The starting design is an antibody Fv modelled against Ferredoxin III from Alphaproteobacteria.

Target: MSSFKTRDGTDYTPLYLTDINGATCIGCGRCFKVCPQSVMTLYGVDEAGEVLGIVTEDDDDDFDGELNRKIMKVEHPGACIGCNACARVCPKNCQTHVPAGELAA

Starting design: VH: QVQLVQSGAEVKKPGASVKVSCKAFGYSVTDDFAHWVRQAPGQGLEWVGWINYNNGKTNYAQKFQGRVTMTRDTSISTAYMELSRLRSDDTAVYYCARDPGDTTYFDIWGQGTMVTVSS VL: DIQMTQSPSSVSASVGDRVTIACRASESVDNDLNWYQQRPGKAPQLLIYAADKLQSGVPSRFSGSGSGTDFTLTINSLQPEDFATYYCQQDFYKPLTFGGGTKLEIK

This is the structural model for those sequences.
Amino acid sequence: MSSFKTRDGTDYTPLYLTDINGATCIGCGRCFKVCPQSVMTLYGVDEAGEVLGIVTEDDDDDFDGELNRKIMKVEHPGACIGCNACARVCPKNCQTHVPAGELAA
Amino acid sequence: QVQLVQSGAEVKKPGASVKVSCKAFGYSVTDDFAHWVRQAPGQGLEWVGWINYNNGKTNYAQKFQGRVTMTRDTSISTAYMELSRLRSDDTAVYYCARDPGDTTYFDIWGQGTMVTVSS
Amino acid sequence: DIQMTQSPSSVSASVGDRVTIACRASESVDNDLNWYQQRPGKAPQLLIYAADKLQSGVPSRFSGSGSGTDFTLTINSLQPEDFATYYCQQDFYKPLTFGGGTKLEIK
């Protein structure tokens, strides 16, 4: 795997977001707010966990009273640049990141 | 009634280790995070880290990385924090605090455990 | 790490006064800021979460406001039990960080 470097030549390893555990996600939106790419989408789900639709932070849609909770999903994993910003903000340890070298394996 | 009860005060010498326990009463810990926060005498609050009761994963403040170990035993609703290679500036009251699975704030705190490190 | 700066570090006030305590974050923490009260010799207690939401059981004379980097805790009509130390705490970024505290003393 080729090495990645900062502008001053220090080695670093991208950490790509590959999964978000919907069972532990609290729908807080922090990871979406800090992501520089369109990797993730916030969804509303019903009591059975079935997706109702996309939710924005200021959206008051309760999906005709069906809304149970919100979860973040990895929508466009290929857009991830491996910056690890989302890991800094996830309060419930629900994300899986894979180092660039291990993703190729 | 919901409460966290911590182990008793400890006096240690520099270089030793200390292990503080925090037992939860009146609720299920399964989806909770246990946080540890310390307060040196006359000083403010400092976050040490958390442990996820469900899977045992931890996150430590960088200052404590390599010296702190957090564990838990869900069958007895107890979280533990062990701090090694103690120094005099580790003298503090150590609190455990509950972070319920659906929130991000500390709604219930233990009574605190005084750890004194003196030669 | 996010630095949280509280001001003032102490304030003297009388029962019945209105007191305002400020908290500034070194970068935006959105509305993810909590306030705790700590009476001498006691564990902290949660007062306000998510910048402006009052924890159950906390008297309505306490209120919070702000977002981004600048936050305020207001105590209207101080009571004797309100003389304590107050801490802000951000929970947007790990590691979680606290302000240095504001000690509220009786004048």

All structures and outcomes here are computed rather than measured. Binder residues carry H: (heavy chain) or L: (light chain), target residues have no prefix, and numbering is sequential along each chain.

The Fv sits on a basic surface, with salt bridges from L:D32 and L:D91 to R30, L:D30 to K33, and H:D99 to K92. CDR-L3 lies against the helical residues V34, R88 and V89, while the heavy chain covers the loop from P91 to N93. This design is the current lead at the outset.

## Candidate 1

Problem: L:K94, in CDR-L3, hydrogen-bonds to the backbone of A87, R88 and C90 and rests against R88. What does L:K94R do?

Solution: It is predicted to destabilize the complex greatly, leaving no reliable pose. The charge is retained, so arginine's broader tip probably fits this backbone niche poorly.

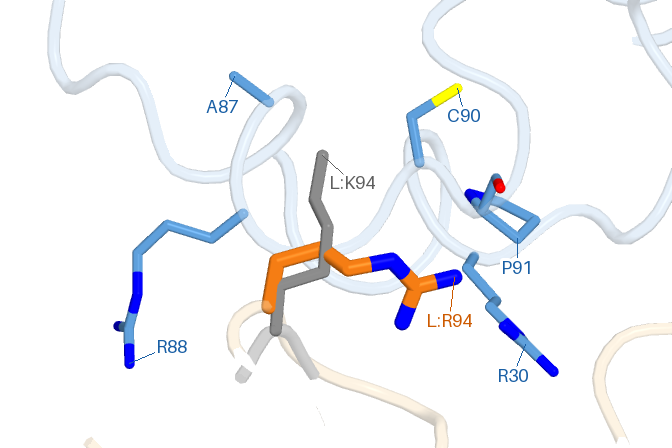
L:K94R (old side chain gray, new orange) with target residues in blue, including A87, R88 and C90. Here and below, any dashes link polar atoms that lie close in one sampled model; the text follows the consensus of the predictions, so the two can differ.

## Candidate 2

Problem: H:F33, in CDR-H1, lies against K92, and L:D32, in CDR-L1, pairs with R30. How do H:F33Q and L:D32L fare together?

Solution: The modelled interface deteriorates sharply, and the Fv cannot be placed with confidence. Losing the ring, the charge or both could be responsible.

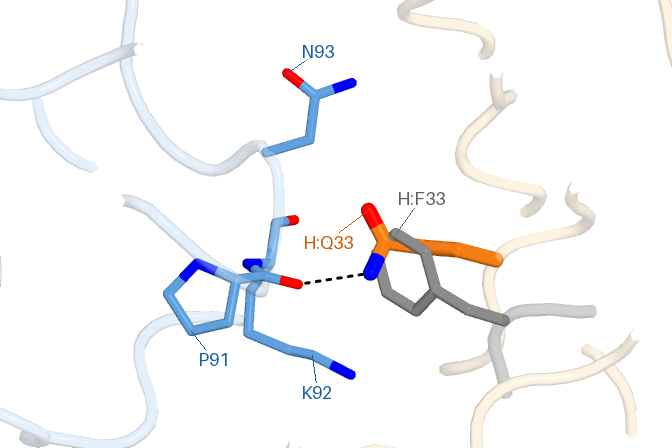
H:F33Q with P91, K92 and N93.

## Candidate 3

Problem: H:D102, in CDR-H3, only grazes I26. What follows from H:D102G?

Solution: The substitution is computed to be highly unfavorable, with no dependable pose. So slight a contact does not explain this; glycine may loosen the loop, or the negative charge may matter.

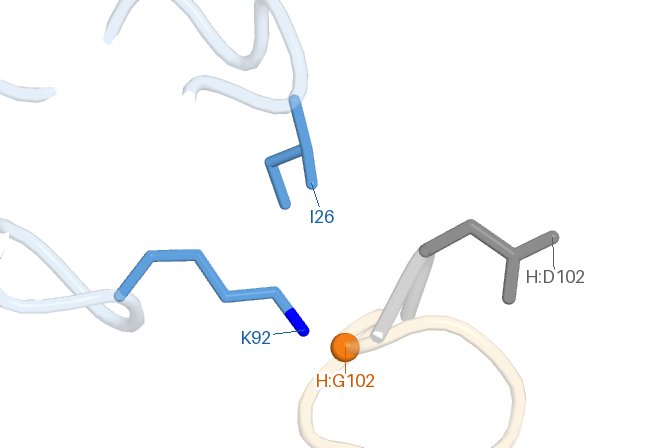
H:D102G with I26 and K92.

## Candidate 4

Problem: H:K57, in CDR-H2, has no lasting target contact, while L:F92, in CDR-L3, nestles against R30, V34 and V89. What happens with H:K57Q plus L:F92I?

Solution: The pair is predicted to destabilize the complex severely, and its placement becomes uncertain. The lost ring is the likelier cause, though this candidate cannot separate the two.

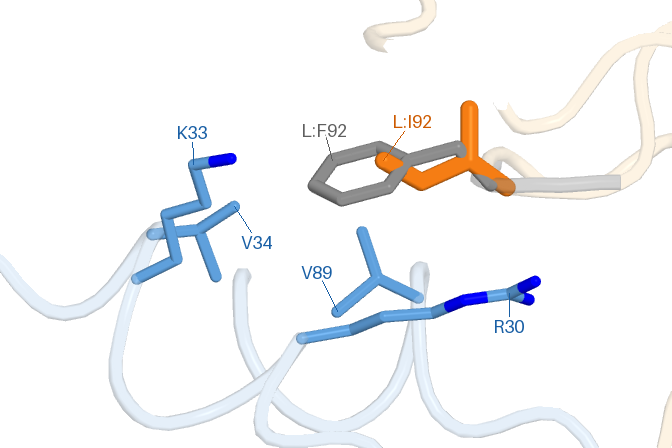
L:F92I with R30, K33, V34 and V89.

## Candidate 5

Problem: H:T104, in CDR-H3, hydrogen-bonds to R30 and touches P91. How does H:T104L compare?

Solution: It is computed to be strongly unfavorable, and no trustworthy pose emerges. Leucine lacks the hydroxyl and may be too bulky between R30 and P91.

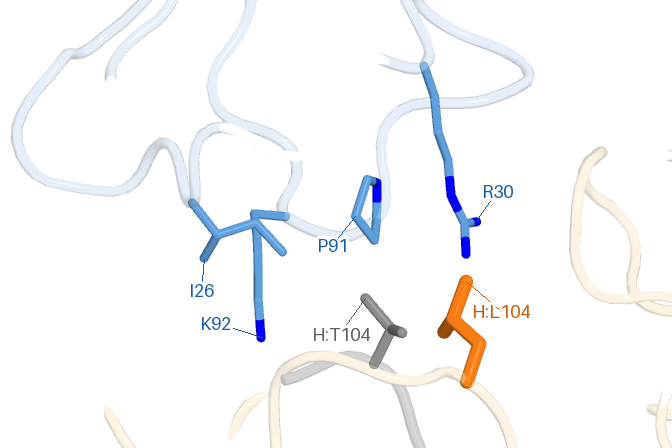
H:T104L with I26, R30, P91 and K92.

## Candidate 6

Problem: L:F92D puts an acid where the ring meets R30, V34 and V89. What is the effect?

Solution: The modelled interface deteriorates greatly, with no settled arrangement. Any attraction to R30 apparently cannot repay the lost hydrophobic contact with the valines.

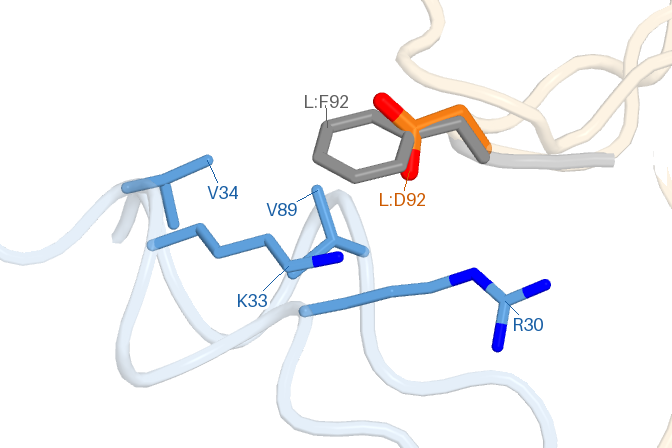
L:F92D, overlaid on the current lead's pose, with R30, V34 and V89.

## Candidate 7

Problem: H:F33E replaces the ring against K92 with a carboxylate. How does the complex respond?

Solution: The change is predicted to destabilize it heavily, leaving the pose undefined. This position seems to need a flat surface for the lysine's aliphatic stem more than an opposite charge.

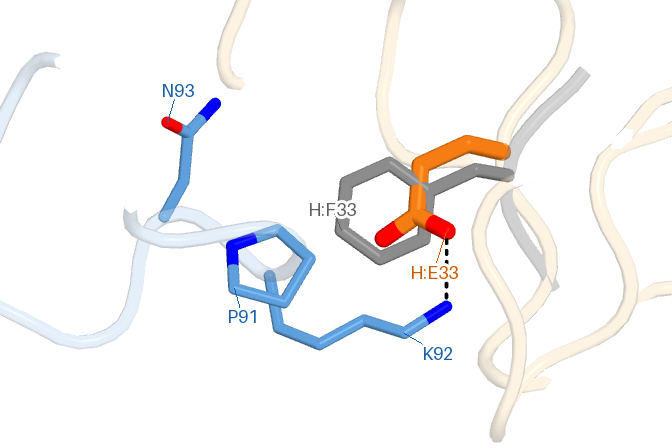
H:F33E with P91, K92 and N93.

## Candidate 8

Problem: L:N31, in CDR-L1, makes no persistent contact with the target. What does L:N31D do?

Solution: It is computed to be favorable and joins the current lead. The aspartate makes no persistent contact either, so contacts do not explain the gain. Longer-range attraction to the basic surface is one possibility.

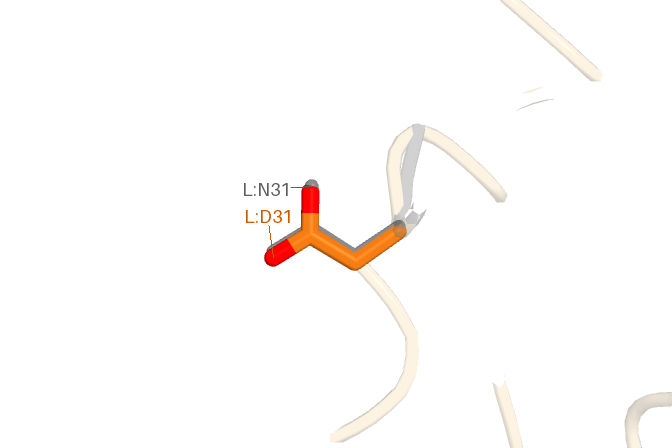
L:N31D, with no target residue near enough to draw.

## Candidate 9

Problem: H:F33Y adds a hydroxyl to the ring lying against K92. What is the result?

Solution: The modelled interface improves, and H:F33Y is carried forward. The tyrosine still rests on K92. H:W50 gains a hydrogen bond to the P91 backbone, H:N59 meets N93 and L:K94 packs against C90, while L:D32 loses its packing against R30. Given the glutamine and glutamate variants, an aromatic ring appears important, and the hydroxyl may subtly reseat the target loop.

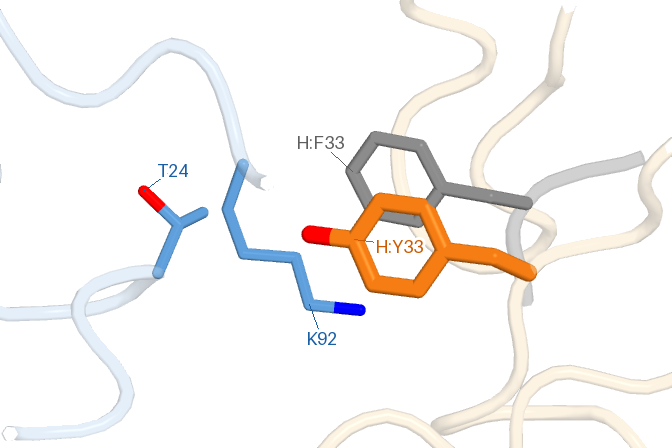
H:F33Y with T24 and K92.

## Candidate 10

Problem: Neither H:F106, in CDR-H3, nor L:L96, in CDR-L3, consistently touches the target. How do H:F106L and L:L96W fare together?

Solution: They are predicted to stabilize the complex, and both enter the current lead. L:W96 reaches P91, while H:L106 still has no regular target contact. L:D32 regains its packing against R30, and L:K94 loses its packing against C90. Tryptophan stacks well on proline, and the smaller leucine may make room for it, but neither substitution is tested alone.

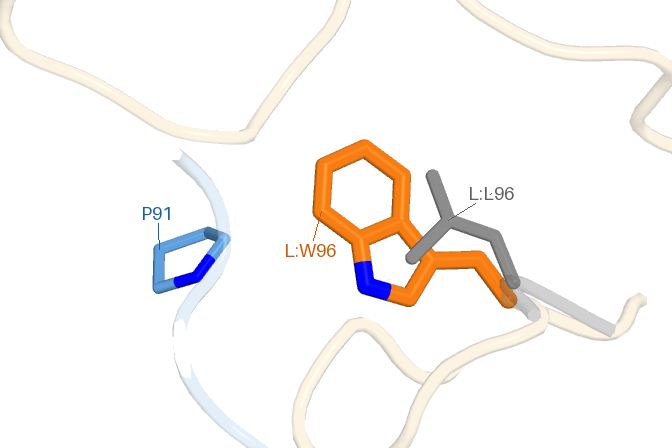
L:L96W with P91.

## Candidate 11

Problem: L:D91, in CDR-L3, holds R30 through a salt bridge and a backbone hydrogen bond. What comes of L:D91Y?

Solution: It is computed to be very unfavorable. Tyrosine keeps the backbone bond and leans on R30, but the salt bridge is gone. Packing seems a poor replacement for charge pairing here.

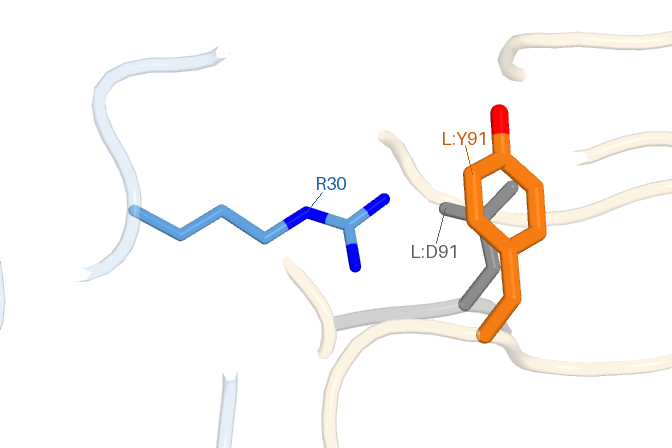
L:D91Y with R30.

## Candidate 12

Problem: H:D99, in CDR-H3, pairs with K92. In the current lead, L:K94 bonds to N93 as well as the backbone of A87, R88 and C90. What do H:D99R and L:K94V do?

Solution: The modelled interface deteriorates steeply. H:R99 trades the salt bridge for a hydrogen bond to the P91 backbone, and L:V94 touches only R88. H:W50 rearranges its contacts, H:N59 leaves N93, and the H:G101 backbone bonds to K92. Reversing the charge near K92 and removing the lysine's side-chain bonds may both contribute.

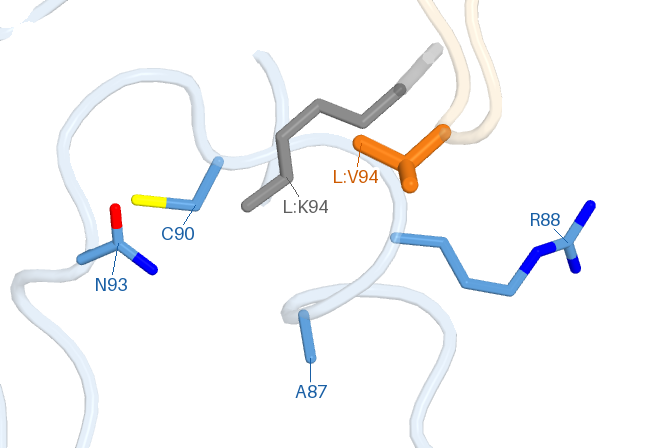
L:K94V with A87, R88, C90 and N93.

## Candidate 13

Problem: H:D102 brushes I26, and L:D91 pairs with R30. What happens with H:D102F plus L:D91N?

Solution: Together they are predicted to destabilize the complex greatly. H:F102 still only brushes I26, while L:N91 keeps the backbone bond to R30 without the salt bridge. H:N59 and L:K94 both lose contact with N93. The result fits a need for acid at either position, or both.

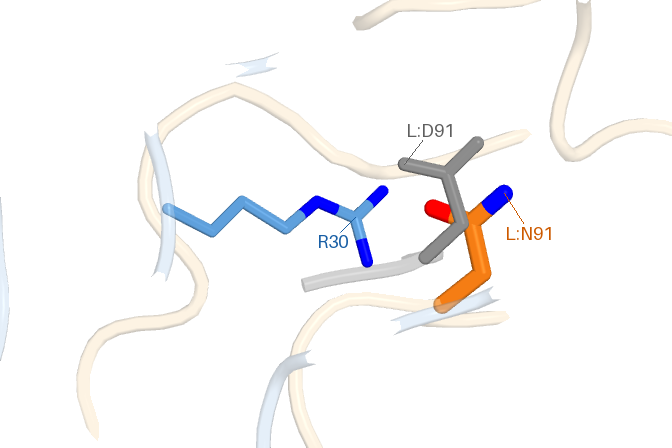
L:D91N with R30.

## Candidate 14

Problem: L:F92 still contacts R30, V34 and V89. How does L:F92I fare on its own?

Solution: It is computed to be strongly unfavorable. Isoleucine touches R30 but neither valine. Packing of L:D30 against K33 and L:D32 against R30 disappears, as does the bond from L:K94 to A87. The ring's reach probably helps seat its neighbors.

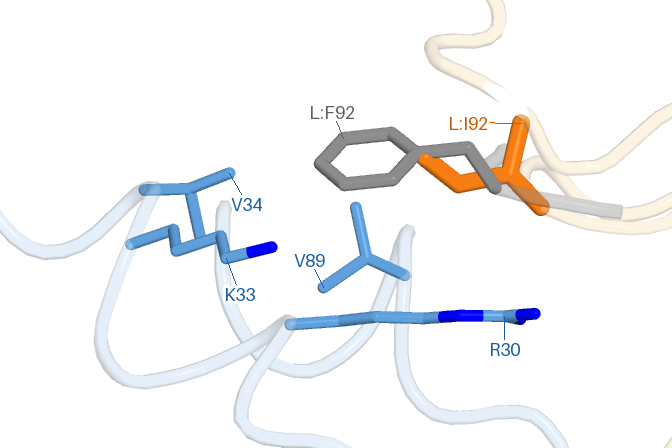
L:F92I with R30, K33, V34 and V89.

## Candidate 15

Problem: L:F92Y adds a hydroxyl to the ring facing R30, V34 and V89. What is the effect?

Solution: The modelled interface deteriorates sharply. Tyrosine retains R30 and V89 but loses V34, and L:D30 no longer packs against K33, although L:E27 gains a salt bridge to R88. The polar tip may push the ring out of a snug hydrophobic site.

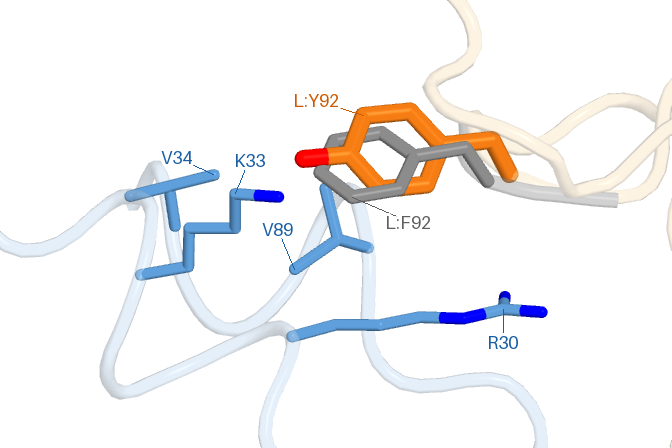
L:F92Y with R30, K33, V34 and V89.

## Candidate 16

Problem: L:F92 covers R30 and the valines, and L:K94 bonds to A87, R88, C90 and N93. What follows from L:F92R with L:K94T?

Solution: The pair is predicted to destabilize the complex severely, and no credible pose remains. Arginine may be repelled by R30, and threonine is probably too short for the lysine's bonds, but their shares are unknown.

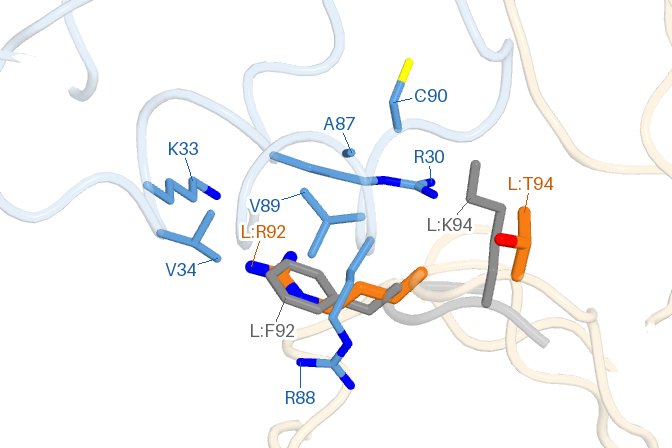
L:F92R and L:K94T with target residues including R30, V34, V89 and C90.

## Candidate 17

Problem: L:K94Y puts a ring in place of the lysine that bonds to A87, R88, C90 and N93. How does it compare?

Solution: It is computed to be highly unfavorable. Tyrosine keeps the R88 backbone bond, packs against C90 and P91 and bonds to their backbone, but loses A87 and N93. H:W50 loses its bond to P91, and H:N59 leaves N93. Lysine's compact, charged tip likely suits the carbonyls at this helix end better.

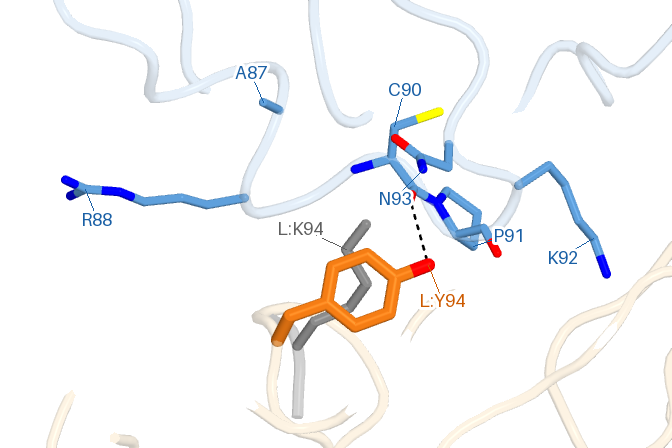
L:K94Y with target residues including A87, C90, P91 and N93.

## The overall lead

Candidate 10 ranks highest, carrying L:N31D, H:F33Y, H:F106L and L:L96W. Its interface is modelled with confidence and computed to be far more favorable than that of the start.

Final design: VH: QVQLVQSGAEVKKPGASVKVSCKAFGYSVTDDYAHWVRQAPGQGLEWVGWINYNNGKTNYAQKFQGRVTMTRDTSISTAYMELSRLRSDDTAVYYCARDPGDTTYLDIWGQGTMVTVSS VL: DIQMTQSPSSVSASVGDRVTIACRASESVDDDLNWYQQRPGKAPQLLIYAADKLQSGVPSRFSGSGSGTDFTLTINSLQPEDFATYYCQQDFYKPWTFGGGTKLEIK

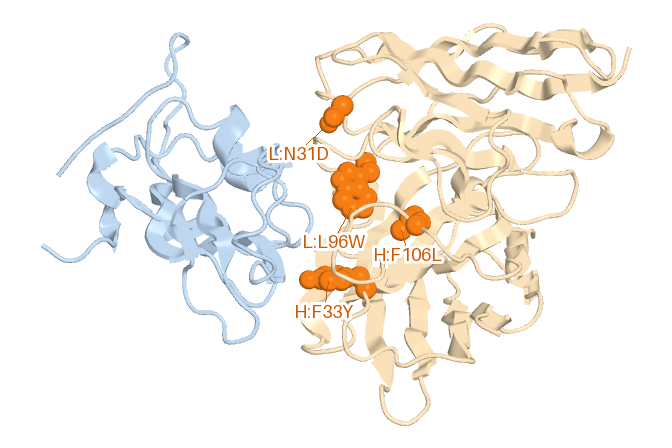
The whole final complex, with the target pale blue, the binder pale orange and side chains that differ from the start as orange spheres.

## What this target wants

The predictions favor acids facing the target's basic residues: L:D91 and L:D32 at R30, L:D30 at K33, and H:D99 at K92. Of these, only L:D91 is tested alone. Aspartate is also preferred at L:31 and H:102, despite little or no direct contact.

They also favor closely fitted rings: phenylalanine at L:92 against V34 and V89, tyrosine at H:33 against K92, and tryptophan at L:96, accompanied by H:L106, against P91. Lysine at L:94 bonds to the target backbone, and threonine at H:104 offers R30 a small polar partner.

The predictions argue against trading rings for charges, removing the acids or putting leucine at H:104. Even conservative substitutions such as L:K94R and L:F92Y carry a large computed cost.